# Reading a nanobody interface, swap by swap

The target is a DUF4242 domain-containing protein from Actinomycetota.

Target sequence: MPIFMVEREFADELDLDNETVRLIEEYNLEREIKWLTSFLSADKKKTYCLYEADNVEVLRRHAADLGLPADTIIQVDEFVR

Starting nanobody, numbered sequentially along the chain: AVQLQASGGGFVQPGGSLRLSCAASGFTISIFALNWFRQAPGKEREFVSEISVVLKKTYYADSVKGRFTISRDNSKNTVYLQMNSLRAEDTATYYCAKPSGVYRGRAVYDYWGQGTQVTVSS

Folding the sequences together gives this model.
């Protein structure tokens, strides 16, 4: 499955609790999306999230359904190390 | 199939209140973002409000901020719009909607409810 990086910019600092993360994981499992990892910027207003998914449109629907931005989506591959 | 059904509209005098409901079927609203829009005759459909579970935020158009409140009840699979201090300019058909995609930071909407008419007149 291809790997994508999704860059999201938020108006305010992002705060996800454990219950919200669990609900996102349930959503992802039902749609064959593998949430690999996310990086949070120091000001907590940007995320850089890595997913395995069939195509970019799956991730556009993911963002829409969850009410998240998806400012940039780039297909990526694992690099050395 | 995804269905959204708006209800609770009616006639009200200026300064009055109404509570609109949007009952969802075909999906569980649990983590989904949901929206209200409105359209007055001869005008384009405009954004009113959004509730986001993931971001734990509610959003409002400037024209309704402080007067309208969006909320949800997961046990009834329903989203509400409490409209207070109603004005003549709030007269419109109100629609609930669910986003279907995000392109360059903009949401698109393919899932609309049938509208409910709100008329504010003396």
């Amino acid at each position: 499955m291809p790997i994508f990086m999704v860059e999201r910019e938020f108006a305010d600092e992002l705060d996800l609790d454990n219950e919200t993360v669990r609900l996102i994981e349930e959503y992802n499992l039902e749609r064959e999306i593998k949430w690999l990892t996310s990086f949070l910027s120091a000001d907590k207003k940007k995320t850089y999230c890595l997913y395995e998914a069939d195509n970019v449109e799956v991730l556009r629907r993911h963002a829409a359904d969850l009410g998240l931005p998806a400012d940039t989506i780039i297909q990526v591959d694992e690099f050395v190390r | 199939a995804v269905q959204l059904q708006a209800s609770g509209g009616g006639f009200v005098q200026p300064g009055g209140s109404l509570r609109l409901s949007c009952a969802a079927s075909g999906f569980t609203i649990s983590i989904f973002a949901l929206n209200w829009f409105r359209q007055a005759p001869g005008k384009e459909r405009e954004f009113v409000s959004e509730i986001s579970v993931v971001l734990k935020k509610t959003y409002y158009a400037d024209s309704v901020k402080g007067r309208f409140t969006i909320s949800r009840d997961n046990s009834k699979n329903t989203v509400y719009l409490q409209m207070n201090s109603l004005r003549a300019e709030d007269t419109a058909t109100y629609y609930c909607a669910k986003p279907s995609g995000v392109y360059r930071g903009r949401a698109v909407y393919d899932y609309w409810g049938q509208g409910t008419q709100v008329t504010v007149s003396s």

All structures and binding effects described here are computed, not measured.

## CDR1 and CDR3 along the target's helices

Step 1. The binder's Phe32, in CDR1, rests against target Tyr27 and Asp65. What does the swap F32D do?

Prediction: Binding is about the same, so the starting design remains the parent sequence, on which each step builds. Asp32 gives up the ring's packing and sits near the like charge of target Asp65, apparently at little net cost.

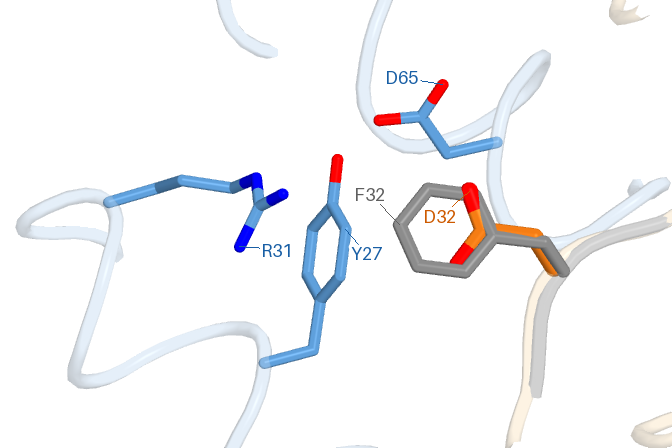
F32D beside target Tyr27, Arg31 and Asp65, with the old side chain in gray, the new one in orange and target residues in blue. Throughout, dashed lines are the polar contacts of just the one model drawn; the discussion ignores those that don't recur across predictions.

Step 2. In CDR3, Val102 hydrogen-bonds through its backbone to target Arg60 and packs against Ala63 and Ala64. The binder's Tyr103 leans on target Glu57 and Arg60 and hydrogen-bonds to Glu57. How do V102A and Y103F fare together?

Prediction: The variant is expected to bind more weakly. Ala102 only grazes target Arg60 and Ala64, and Phe103 finds no lasting contact. Binder Ser100 gains a backbone hydrogen bond to target Arg61, while binder Val54 leaves target Thr20. Either the smaller side chain or the missing hydroxyl could be responsible.

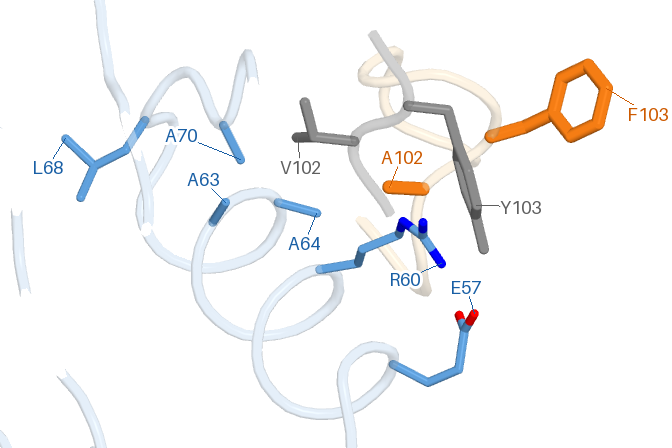
V102A and Y103F with target Glu57, Arg60, Ala63 and Ala64.

Step 3. What if F32N replaces the ring lying against target Tyr27 and Asp65 with a neutral amide?

Prediction: There is little change, and the parent sequence stays. Asn32 merely brushes target Asp65, again suggesting that the ring is dispensable.

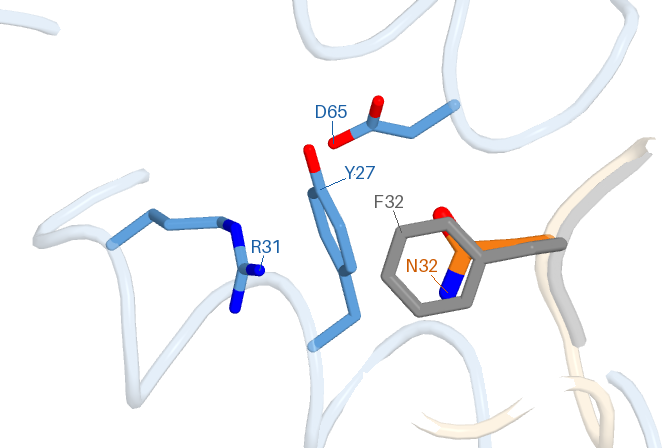
F32N near target Tyr27, Arg31 and Asp65.

Step 4. Lys98 in CDR3 forms a salt bridge with target Asp65. What follows from K98H?

Prediction: This nanobody binds more weakly in the model. His98 hardly reaches target Arg61 and Asp65, probably because histidine is shorter and mostly uncharged. Binder Val54 and Leu55 also lose packing against target Leu66 and Leu68, respectively, and binder Val102 loses its bond to the backbone of target Arg60.

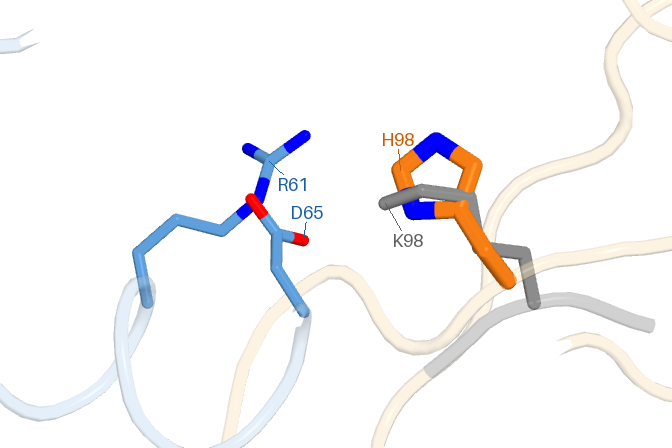
K98H facing target Arg61 and Asp65.

Step 5. In CDR3, Ser100 skims target Arg61 and Ala64, and Gly105 skims target Ala70. What is the effect of S100A with G105R?

Prediction: Binding is weaker. Arg105 gains a salt bridge to target Asp71, and Ala100 keeps the same faint contacts. However, binder Lys98 now lies near the positive target Arg61, and binder Val54 leaves target Thr20. These shifts may outweigh the new bridge.

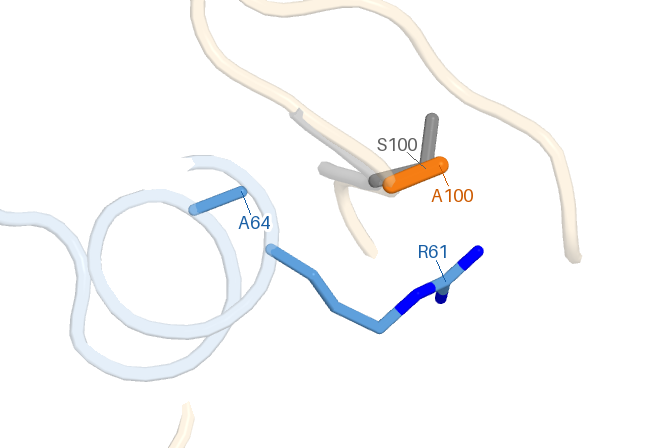
S100A next to target Arg61 and Ala64.

Step 6. Ser30 in CDR1 has no consistent contact with the target. Does S30R make a difference?

Prediction: Affinity holds roughly level, and the swap is not kept. Arg30 lies against target Leu23, but such a flexible side chain may gain little by doing so.

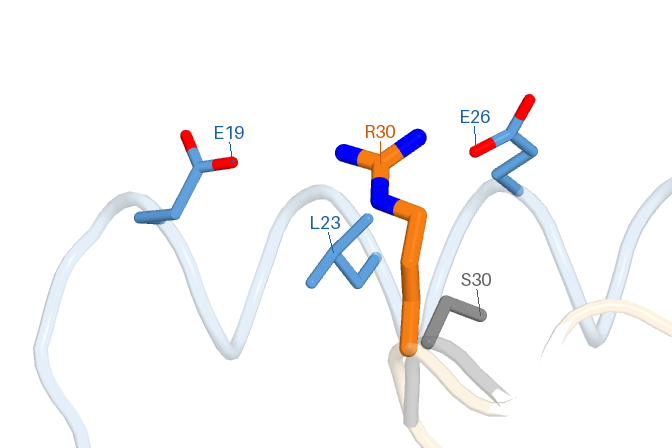
S30R with target Glu19, Leu23 and Glu26.

## The three loops around target residues 60 to 68

Step 7. The binder's Phe32 contacts target Tyr27 and Asp65, while Ser52 in CDR2 lightly touches target Leu66 and Gly67. What happens when F32D is paired with S52N?

Prediction: The pair is modelled to bind more tightly, and both swaps enter the parent sequence. Asn52 hydrogen-bonds to the backbone of target Gly67, Asp32 sits near target Asp65, and binder Ile31 picks up target Tyr27. Since F32D alone is neutral, the likely source of the gain is asparagine, whose amide reaches farther than serine's hydroxyl.

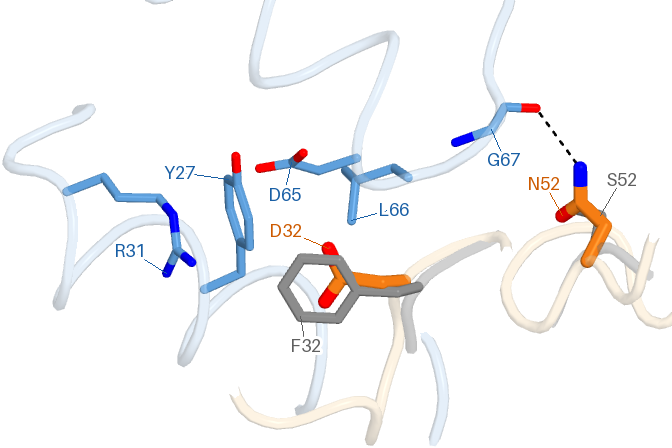
F32D and S52N with target Tyr27, Asp65, Leu66 and Gly67.

Step 8. In this parent sequence, Tyr103 of CDR3 lies against target Arg60. How does Y103G affect binding?

Prediction: It becomes weaker. Gly103 makes no stable contact, binder Val102 loses a hydrogen bond to target Arg60, and binder Ile31 leaves target Ile24. Glycine removes the ring's surface and probably loosens the loop as well.

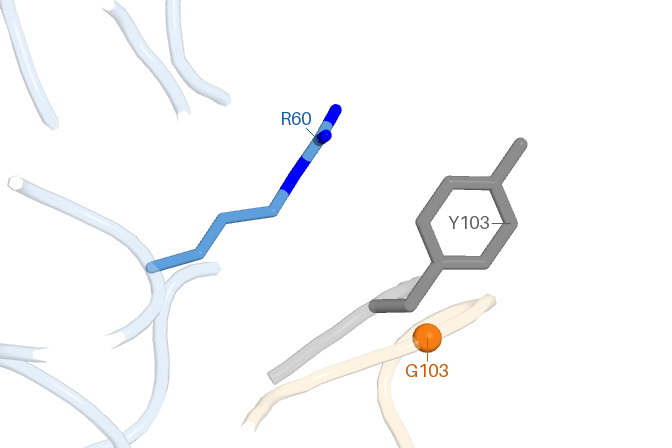
Y103G beside target Arg60.

Step 9. Val54 in CDR2 nestles among target Thr20, Ile24, Leu66 and Leu68, and binder Lys98 pairs with target Asp65. What comes of V54H plus K98Y?

Prediction: The variant is expected to bind far more weakly. It cannot be placed reliably on the target, so its contacts are unknown. Plausibly, histidine is too large and polar for the hydrophobic patch, and tyrosine cannot replace the salt bridge, but the two effects cannot be separated.

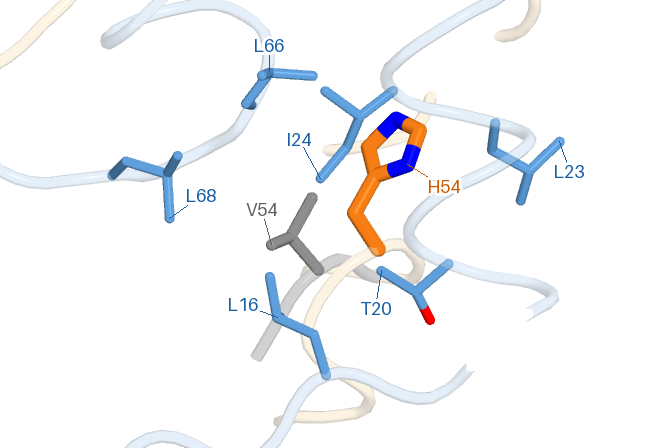
V54H, overlaid on the parent's pose, among target Thr20, Ile24, Leu66 and Leu68.

Step 10. The binder's Asp32 sits close to another negative charge, target Asp65. What does D32Y bring?

Prediction: Binding is essentially unchanged, so Asp32 stays. Tyr32 packs against target Tyr27 and Asp65 and hydrogen-bonds to target Arg31, while the binder's own Ile31 loses target Tyr27. Despite these different contacts, position 32 again seems to matter little.

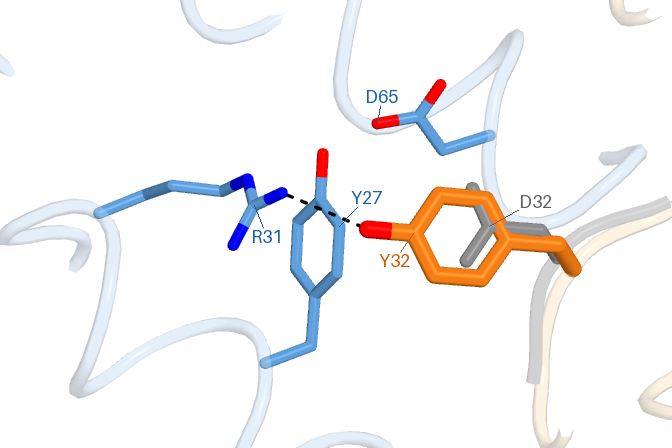
D32Y with target Tyr27, Arg31 and Asp65.

Step 11. Ile31 in CDR1 contacts target Leu23, Ile24, Tyr27 and Leu66, and Pro99 in CDR3 rests on target Ala64. How does the nanobody respond to I31R and P99L?

Prediction: Binding is much weaker, and no dependable bound arrangement emerges. Arginine may push a charge into a nonpolar patch, and losing proline may reshape CDR3. Neither swap is tested alone.

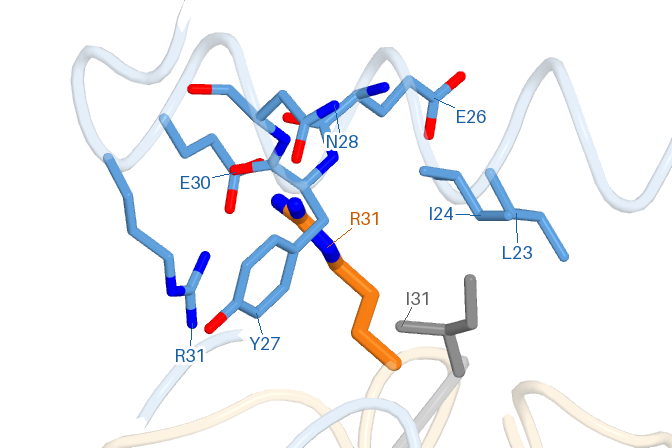
I31R, overlaid on the parent's pose, near target Leu23, Ile24 and Tyr27.

Step 12. The binder's Val102 covers target Ala63 and Ala64 and makes backbone hydrogen bonds to target Arg60. What does V102A do by itself?

Prediction: The alanine version binds more weakly in the model. Ala102 keeps only glancing contact with target Arg60 and Ala64, and binder Tyr103 comes off Arg60. Valine's branched side chain probably seats the loop so that its backbone can bond.

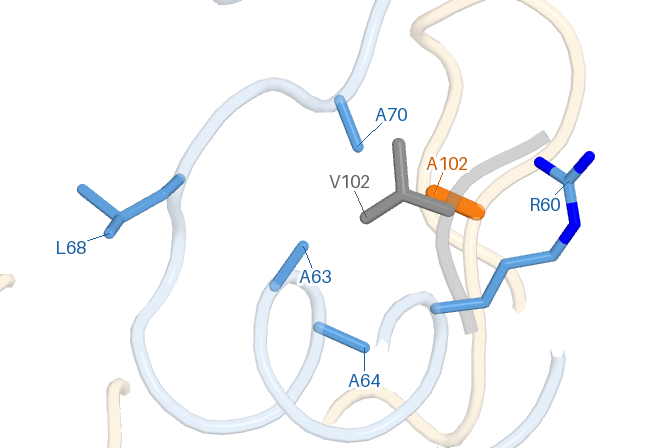
V102A with target Arg60, Ala63 and Ala64.

Step 13. Asn52 in CDR2 hydrogen-bonds to the backbone of target Gly67. Where does N52A lead?

Prediction: Affinity falls sharply. Ala52 scarcely meets target Gly67, and binder Ile31 loses target Tyr27. A methyl group cannot hydrogen-bond, which supports the idea that the amide matters in step 7.

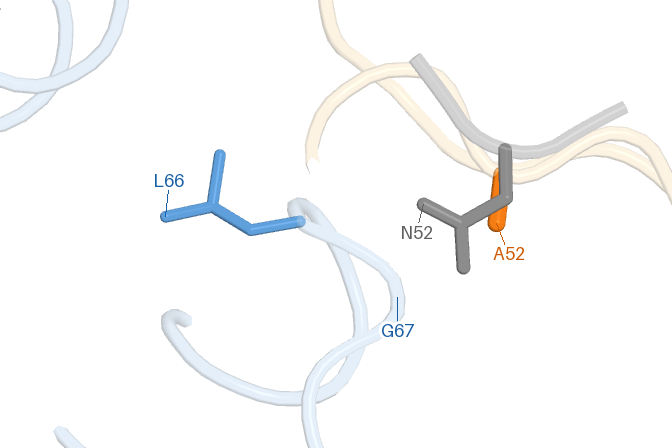
N52A opposite target Leu66 and Gly67.

Step 14. Gly101 in CDR3 makes only faint contact with target Arg60 and Ala64. What results from G101A?

Prediction: The nanobody is computed to bind more tightly, and Ala101 joins the parent sequence. It packs against target Arg60, although binder Ile31 loses target Tyr27. The added methyl likely fills a small gap and may also stiffen the loop.

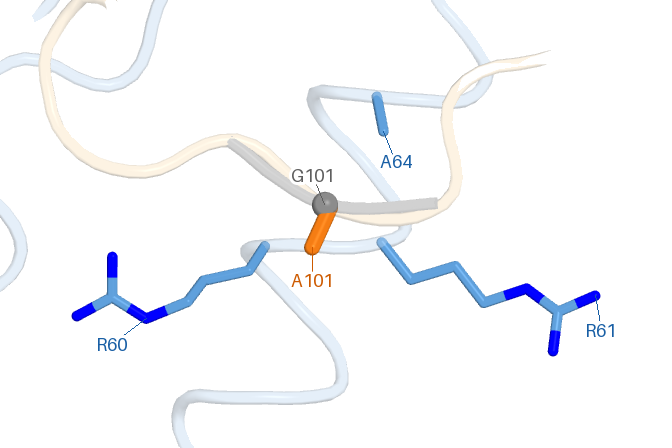
G101A with target Arg60, Arg61 and Ala64.

## CDR2 and the target's loops

Step 15. The binder's Ile31 now touches target Leu23, Ile24 and Leu66, and Leu55 in CDR2 touches target Phe10 and Leu68. What do I31V and L55Y do together?

Prediction: This variant is expected to bind far more weakly. Val31 trades target Ile24 for Tyr27, and Tyr55 keeps target Phe10 but trades Leu68 for Asp12 and Leu14. Binder Tyr59 gains a hydrogen bond to target Asp12, while binder Val54 leaves target Thr20. The new contacts seem a poor substitute for the original aliphatic fit.

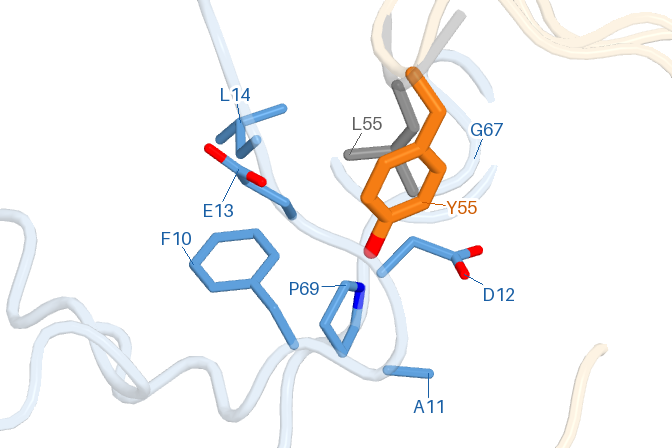
L55Y near target Phe10, Asp12 and Leu14.

Step 16. The binder's Leu55 lies against target Phe10 and Leu68, and Tyr111 in CDR3 just reaches target Arg61. How about L55Y with Y111W?

Prediction: Binding is weaker. Tyr55 contacts target Phe10, Leu14 and Pro69, Trp111 packs against target Arg61, and binder Lys98 comes near that same positive residue. Both Tyr55 variants lose this position's contact with target Leu68, a possible shared cause, though neither isolates the swap.

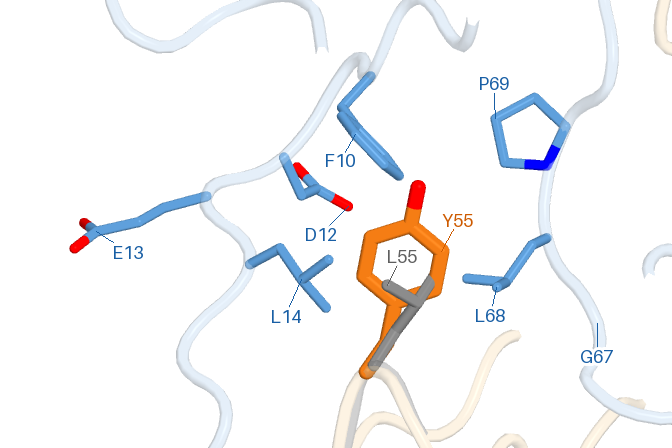
L55Y with target Phe10, Leu14, Leu68 and Pro69.

Step 17. In CDR2, Asn52 bonds to the backbone of target Gly67, and Lys57 both packs and forms a salt bridge with target Asp12. What happens with N52K and K57R?

Prediction: The pair is modelled to bind more weakly. Lys52 rests on target Gly67 without the hydrogen bond, and Arg57 keeps the salt bridge but not the packing. The missing bond fits step 13, though K57R may contribute.

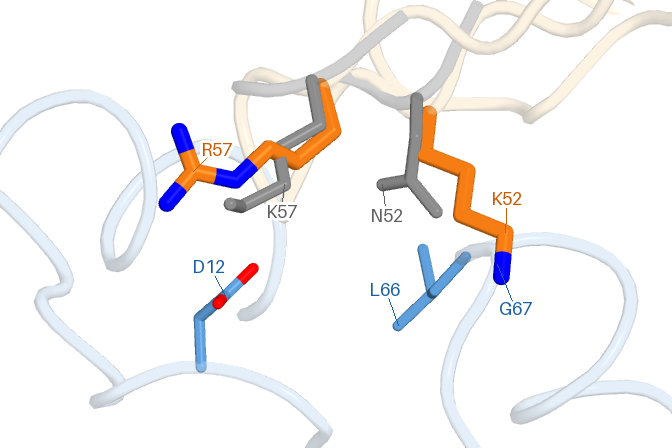
N52K and K57R with target Asp12, Leu66 and Gly67.

## The edges of CDR3

Step 18. The binder's Arg104 brushes target Ala70 and Asp71. What does reversing its charge with R104D do?

Prediction: Affinity stays about where it is, and the swap is not kept. Asp104 only grazes target Ala70, so the position is probably too peripheral for charge to count.

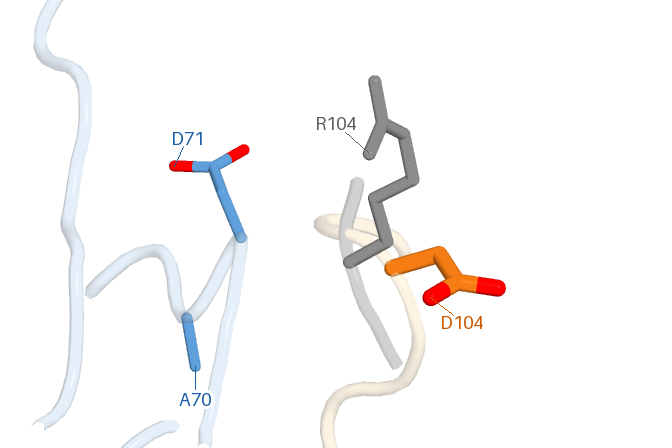
R104D beside target Ala70 and Asp71.

Step 19. The binder's Ser100 lightly touches target Arg60, Arg61 and Ala64. How does S100M fare?

Prediction: The variant is expected to bind more weakly. Met100 makes the same marginal contacts, so they do not explain the result.

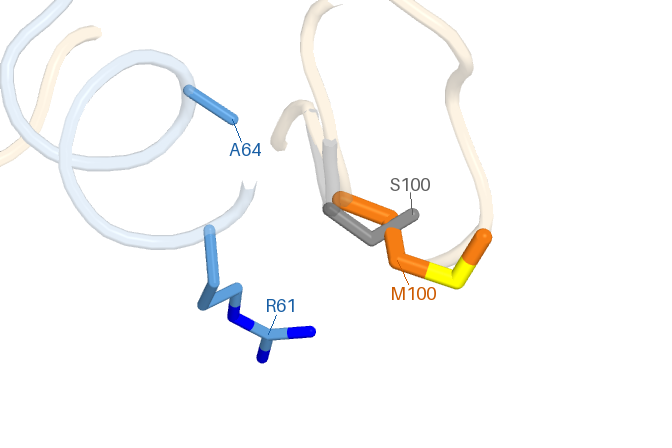
S100M near target Arg61 and Ala64.

## The whole interface

The best design carries F32D, S52N and G101A, and is predicted to bind far more tightly than the starting nanobody, with a confidently modelled interface.

Final sequence: AVQLQASGGGFVQPGGSLRLSCAASGFTISIDALNWFRQAPGKEREFVSEINVVLKKTYYADSVKGRFTISRDNSKNTVYLQMNSLRAEDTATYYCAKPSAVYRGRAVYDYWGQGTQVTVSS

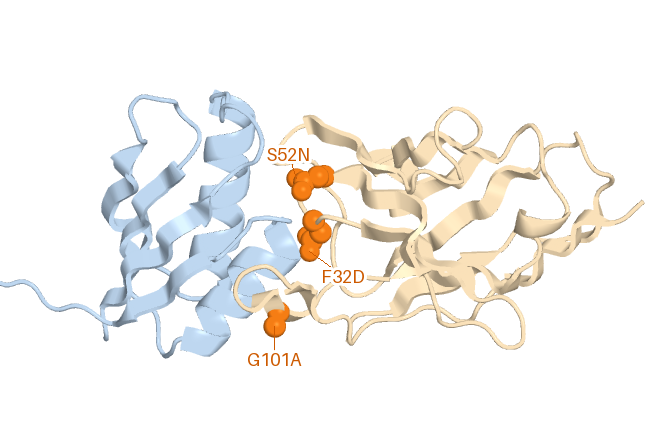
The final complex, with the target in pale blue, the binder in pale orange and side chains that differ from the start as orange spheres.

The predictions favor a binder that grips target residues 60 to 68 through both side chains and backbone. On the binder, this means an amide at Asn52 for target Gly67, a long positive side chain at Lys98 for target Asp65, and a small methyl at Ala101, a branched Val102 and an aromatic Tyr103 around target Arg60. Binder Ala33 adds a backbone hydrogen bond to target Asp65.

They also appear to favor aliphatic residues at binder Ile31, Val54 and Leu55, facing target Phe10, Leu23, Ile24, Leu66 and Leu68, along with binder Pro99 on target Ala64, although that evidence comes only from paired swaps. Binder Lys56 and Lys57 form salt bridges with target Asp17 and Asp12, whose individual worth is untested.

Binder positions 30, 32 and 104 tolerate the swaps tried, whereas both variants that replace Ser100 are predicted to bind more weakly. The predictions argue against trimming binder Val102 or Tyr103, giving up the bonds made by Asn52 or Lys98, and placing bulky polar or charged groups on the target's hydrophobic patch.